Edits to an antibody Fv directed at a bacterial response regulator

The target was a bacterial two-component system response regulator.

Target sequence: MKILIVEDDISFATSMKKSIQTWGHKVEKSKTGKAALKKIQQEKFDLVLLDIYLPDYKGYELIPQFKAIWPDIGIVTMTHHNYKNLELRVRQQKILFYMIKPFKTEELKVLLDHISQKCF

Starting Fv, with heavy (HC) and light (LC) chains each numbered sequentially: VH: QVQLQESGPGLVKPSETLSLTCTVSGGSVGFSFFYWGWIRQPPGKGLEWIGSILASGDTYYNPSLKSRVTISVDTSKNQFSLKMNSMTAADTAVYYCARAFSVNPGGSREYLGGDLEYWGQGTLVTVSS VL: QSALTQPPSVSGAPGQRVAISCTGSSANIGAGNEVHWYQQLPRTAPKLLIYGNSKRPSGVPDRFSGSQSGTSASLVITGLQPEDEADYFCQSYDSIEEYVVFGTGTKVTVL

None of these binders was made or assayed, and all structures and binding effects were predicted.

Step 1 changed F to R at HC position 101 in CDR-H3, where the phenylalanine had rested against target L111, H114 and K118. With this edit, the binder was expected to bind far less tightly, and the starting design remained the incumbent. No reliable pose emerged. A positive charge probably suited neither the nonpolar leucine nor the nearby lysine.

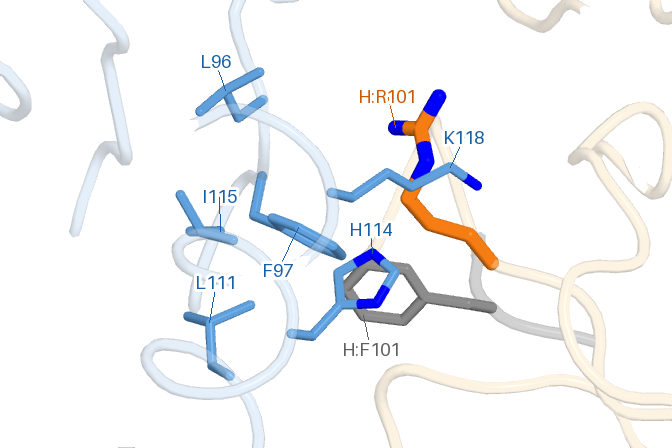
F to R at HC position 101, with the old side chain in gray, the new one in orange and target residues, including L111, H114 and K118, in blue. Here and below, any dashes link polar atoms that lie close in one sampled model; the text follows the consensus of the predictions, so the two can differ.

Step 2 combined F to W at HC position 33 in CDR-H1 with R to D at HC position 109 in CDR-H3. HC F33 had contacted target F97, E107, V110 and L111. HC R109 had lain against target E87 and R91, forming a salt bridge with E87 close to the like charge of K84. The pair was a large predicted loss for binding and was discarded. The complex could not be modelled with confidence. The bulkier ring, the charge reversal beside target E87, or both may have been responsible.

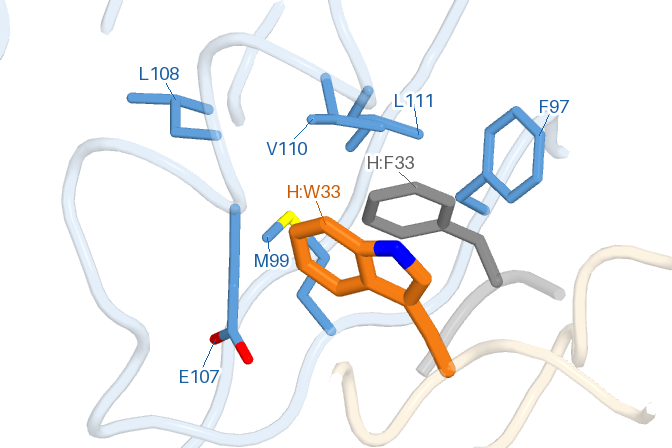
F to W at HC position 33, with target F97, E107, V110 and L111.

Step 3 changed G to D at HC position 30 in CDR-H1 and G to Y at HC position 106 in CDR-H3. The first glycine had only grazed target E107, and the second target K94 and I95. Predicted affinity went up, and the variant became the incumbent. HC D30 formed a salt bridge with target K104, while HC Y106 found no stable partner. HC F101 gained contact with target V110, HC V103 reached target H114, and the backbones of HC N104 and target L96 formed a hydrogen bond. HC F34 left target V110 and H114, and HC R99 lost its hydrogen bond to that histidine. Either the new charge pair or the rearranged CDR-H3 contacts could have supplied the benefit.

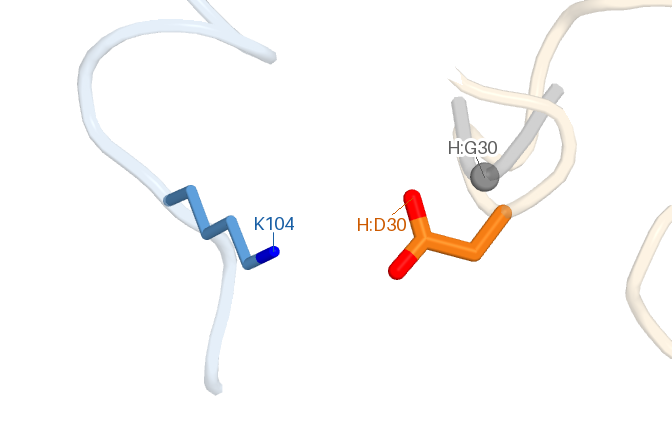
G to D at HC position 30, with target K104.

Step 4 paired F to N at HC position 101 with R to D at HC position 109. In the incumbent, HC F101 touched target V110 and H114, and HC R109 bridged to target E87 near K84. Modelled engagement of the target waned sharply, and neither edit was kept. There was no dependable pose to inspect. As in step 1, removing the aromatic ring from the target helix was a plausible cause, although the charge reversal may have contributed.

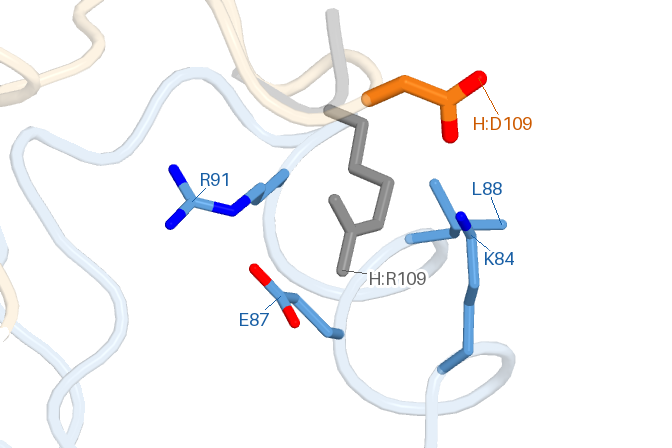
R to D at HC position 109, with target K84, E87, L88 and R91.

Step 5 changed F to R at HC position 33, replacing the ring that lay among target F97, E107, V110 and L111. With arginine there, the binder was expected to bind much less tightly, so the incumbent stood. The variant could not be placed reliably. This largely hydrophobic patch probably accommodated a charge poorly, even with target E107 nearby.

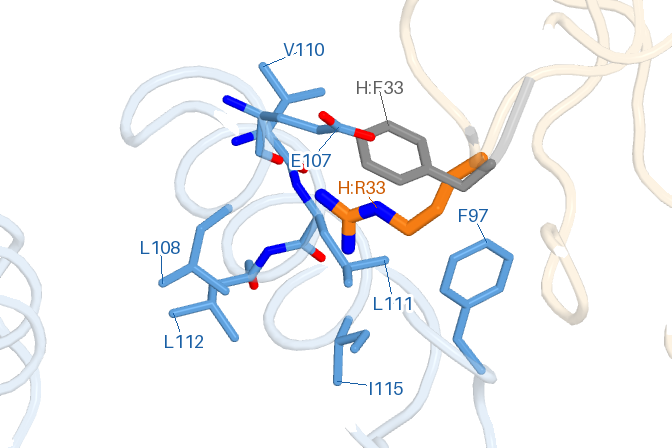
F to R at HC position 33, overlaid on the incumbent's pose, with target F97, E107, V110 and L111.

Step 6 changed S to Q at HC position 32 and P to R at HC position 105. The serine had touched target F97 and hydrogen-bonded to target E107 through both backbone and side chain, while the proline had brushed target K94, I95 and L96. Together the edits were a predicted gain for binding, and both entered the incumbent. HC Q32 kept the F97 contact and the backbone bond to E107, and it also packed against target I100 and hydrogen-bonded to its backbone. HC R105 only skimmed target K94 and I95. Glutamine's longer reach to the target strand seemed the likelier explanation, though neither edit was tried alone.

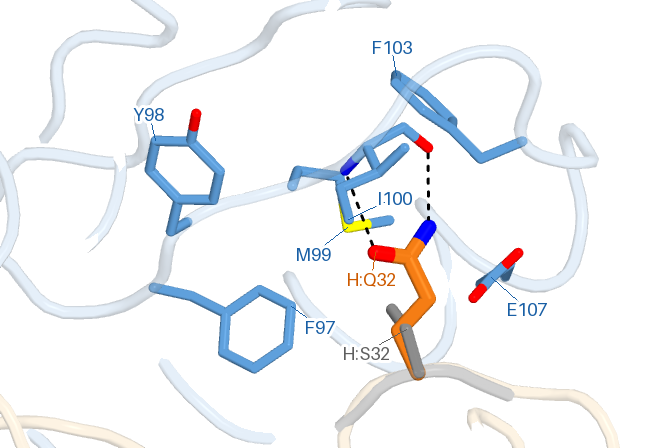
S to Q at HC position 32, with target F97, I100 and E107.

Step 7 changed Q to I at HC position 32 and N to Y at HC position 104. The glutamine had engaged target F97, I100 and E107, and the asparagine had shared a backbone hydrogen bond with target L96. Computed affinity went steeply down, and the incumbent was retained. HC I32 kept only the F97 contact. HC Y104 lost the L96 bond, instead lying against target R91 and I95 and bonding to the R91 backbone. These additions apparently did not repay the hydrogen bonds lost at the two positions.

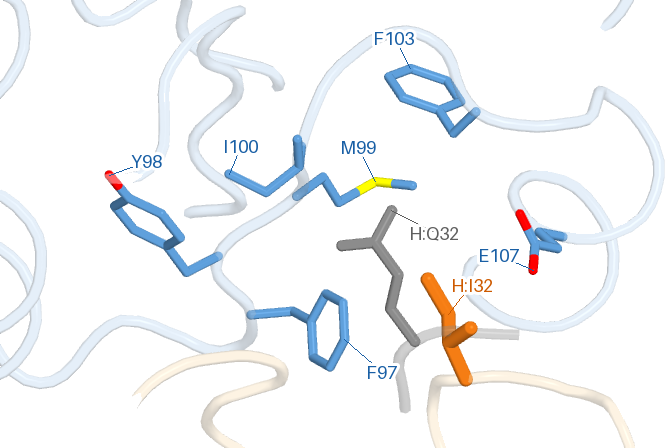
Q to I at HC position 32, with target F97, I100 and E107.

Step 8 combined D to S at HC position 30 with Y to K at LC framework position 51. The aspartate had bridged to target K104, and the tyrosine had leaned on target K118. Predicted engagement waned, and the edits were dropped. HC S30 and LC K51 made only glancing contact with target E107 and Q117, respectively, although LC E34 gained a salt bridge to target K118. Loss of the earlier charge pair or of the ring against the lysine could have explained the decline.

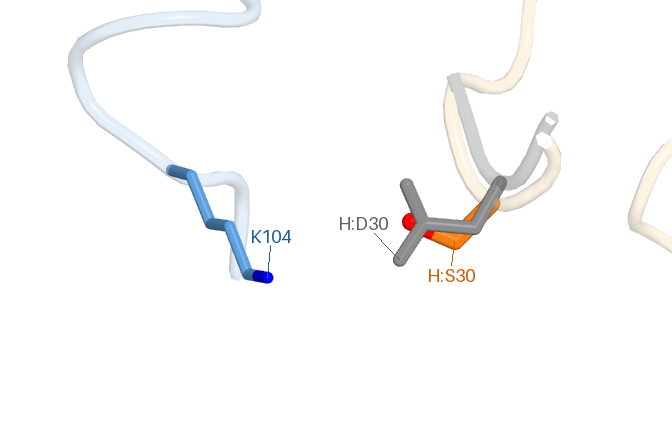
D to S at HC position 30, with target K104.

Step 9 changed F to K at HC position 31 and K to N at LC position 55 in CDR-L2. The phenylalanine had covered target E106, E107 and V110, and the lysine had hydrogen-bonded to the backbone of target K118. With these edits, the binder was expected to bind far less tightly, and the incumbent stayed. HC K31 retained only E107, LC N55 had no lasting contact, and HC D30 lost its salt bridge, while HC R109 picked up target L88. Lysine may have been a poor substitute for the ring despite the acidic neighbours, but the LC edit confounded that reading.

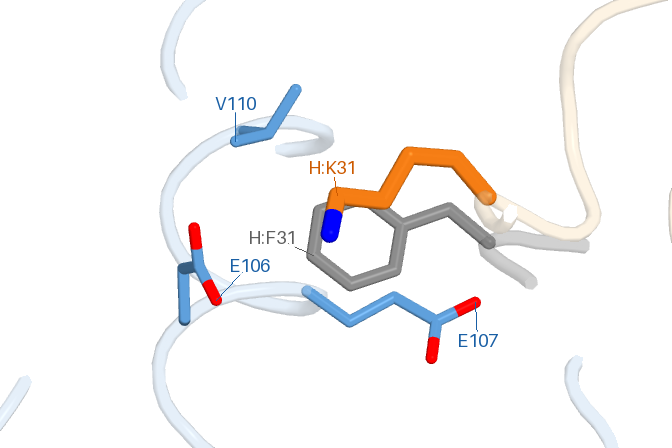
F to K at HC position 31, with target E106, E107 and V110.

Step 10 changed A to G at HC position 100, a CDR-H3 residue with no persistent target contact. The edit was a predicted gain for binding and was carried forward. The glycine made no stable contact either, and the salt bridge from HC D30 to target K104 disappeared. The contacts did not explain the improvement, although extra backbone freedom might have helped the loop settle.

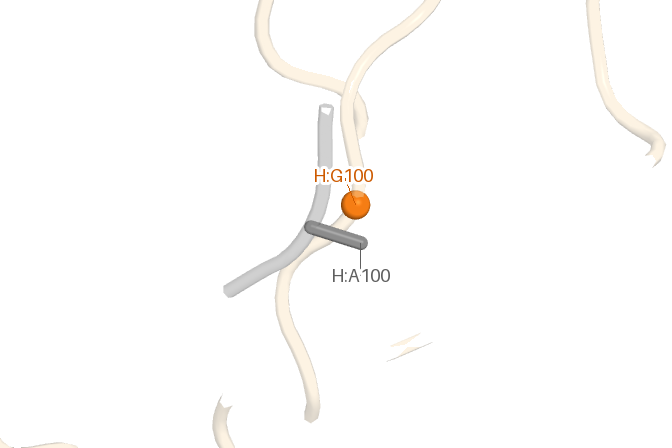
A to G at HC position 100, with no target residue near enough to draw.

Step 11 changed F to Y at HC position 31 and F to L at HC position 33. Both rings had touched target E107 and V110, with the first also reaching E106 and the second F97 and L111. Predicted affinity fell a long way, leaving the incumbent in place. HC Y31 held only E107, which HC L33 lost. HC F34 replaced HC F101 on target V110, and the salt bridge from HC D58 to target K84 broke. Even conservative changes in shape seemed to disturb the fit, though their separate effects were unknown.

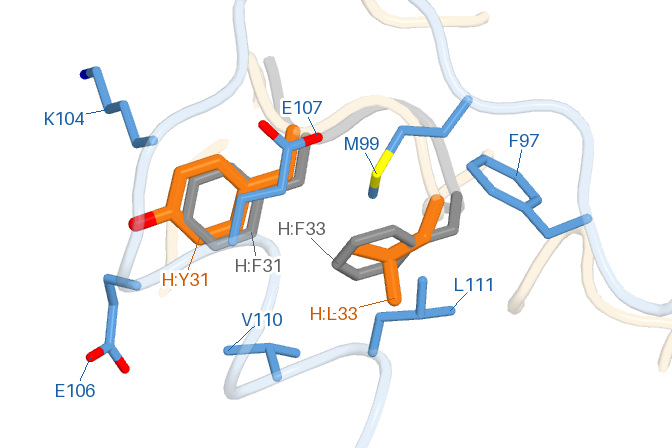
F to Y at HC position 31 and F to L at HC position 33, with target F97, E106, E107, V110 and L111.

Step 12 changed Y to E at HC position 60 in CDR-H2, where the tyrosine had lightly touched target K84. Modelled engagement waned, and the edit was not adopted. The glutamate made no steady contact, so no salt bridge with the lysine arose. The contacts offered little explanation, but the tyrosine may have supported the binder's own loops.

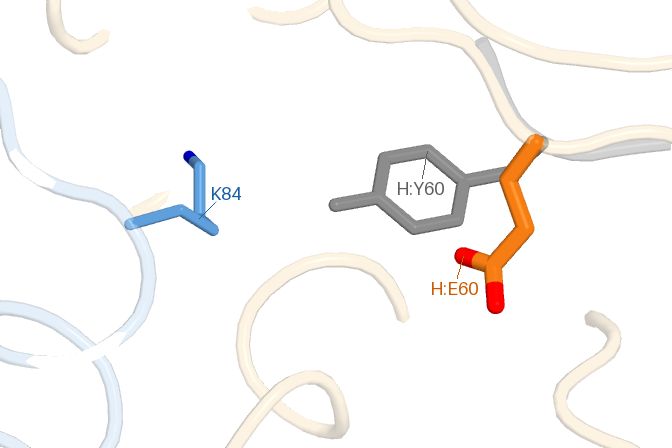
Y to E at HC position 60, with target K84.

Step 13 changed F to G at HC position 31 and S to D at HC position 102. The ring had lain across target E106, E107 and V110, while the serine had grazed target R91, L96 and F97. With both edits, the binder was expected to bind much less tightly, and the incumbent held. HC G31 scarcely reached E107, and HC D102 only brushed F97. HC F34 gained target V110, evidently without compensating. Loss of the ring was a likely cause, possibly compounded by a charge beside nonpolar residues.

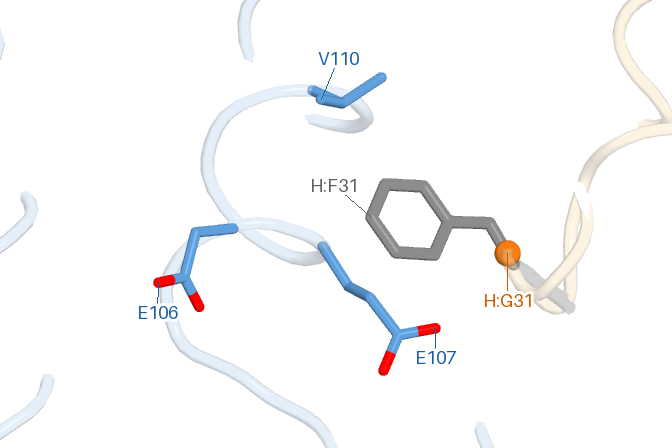
F to G at HC position 31, with target E106, E107 and V110.

Step 14 changed Y to K at HC position 111 in CDR-H3, where the tyrosine had packed against target R91. The edit was predicted to be roughly binding-neutral, and the incumbent was kept. The lysine preserved that packing and formed a salt bridge with target E87, while HC D30 regained target K104. Repulsion from target R91 may have offset these attractions.

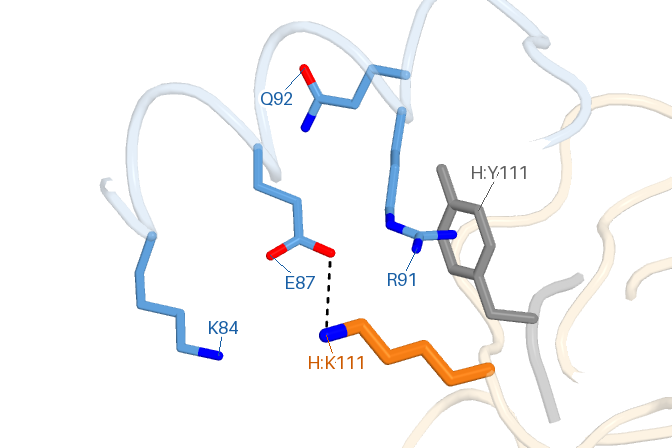
Y to K at HC position 111, with target K84, E87, R91 and Q92.

Step 15 changed F to I at HC position 31 and Y to V at HC position 111. The former ring had contacted target E106, E107 and V110, and the latter target R91. Computed affinity dropped sharply, and the variant was set aside. The pose shifted, with HC I31 missing V110 and HC V111 making no stable contact. HC Q32, D58 and V103 lost target F97, K84 and L96, respectively. HC D30 gained a salt bridge and a backbone hydrogen bond to target K104, and HC F34 reached target V110. One or both of the smaller, branched side chains probably failed to hold the original seating.

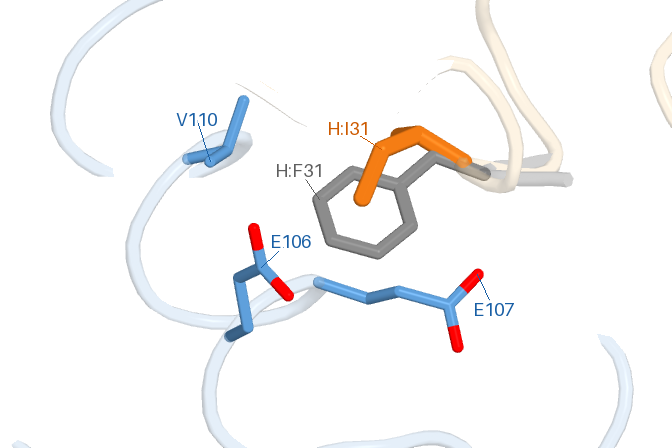
F to I at HC position 31, with target E106, E107 and V110.

The best design was the incumbent from step 10, which was predicted to bind far better than the start and had a confidently modelled interface. Its edits, all in HC, were G to D at position 30, S to Q at 32, A to G at 100, P to R at 105 and G to Y at 106.

Final sequence: VH: QVQLQESGPGLVKPSETLSLTCTVSGGSVDFQFFYWGWIRQPPGKGLEWIGSILASGDTYYNPSLKSRVTISVDTSKNQFSLKMNSMTAADTAVYYCARGFSVNRYGSREYLGGDLEYWGQGTLVTVSS VL: QSALTQPPSVSGAPGQRVAISCTGSSANIGAGNEVHWYQQLPRTAPKLLIYGNSKRPSGVPDRFSGSQSGTSASLVITGLQPEDEADYFCQSYDSIEEYVVFGTGTKVTVL

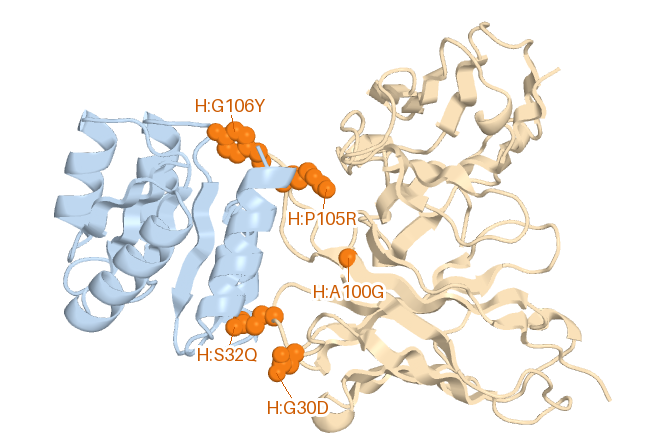
The final complex, with the target in pale blue, the binder in pale orange and side chains differing from the start as orange spheres.

Overall, the predictions favored phenylalanines at HC positions 31, 33 and 101, covering the target helix from E106 to H114 and the adjoining F97. They favored glutamine at HC position 32, hydrogen-bonded to the target I100 backbone, and glycine at HC position 100. In the preferred interface, nonpolar HC V103 met target L96, F97 and H114, and the HC N104 backbone bonded to L96. Acidic residues and tyrosines met the target's basic side chains: HC D58 at K84, HC Y111 at R91, and HC D115, HC E117 and LC Y51 at K118. Additional salt bridges brought no consistent predicted benefit. Above all, the predictions favored avoiding charged, smaller or bulkier replacements for the three phenylalanines, although only the arginine edits at HC positions 33 and 101 were examined alone.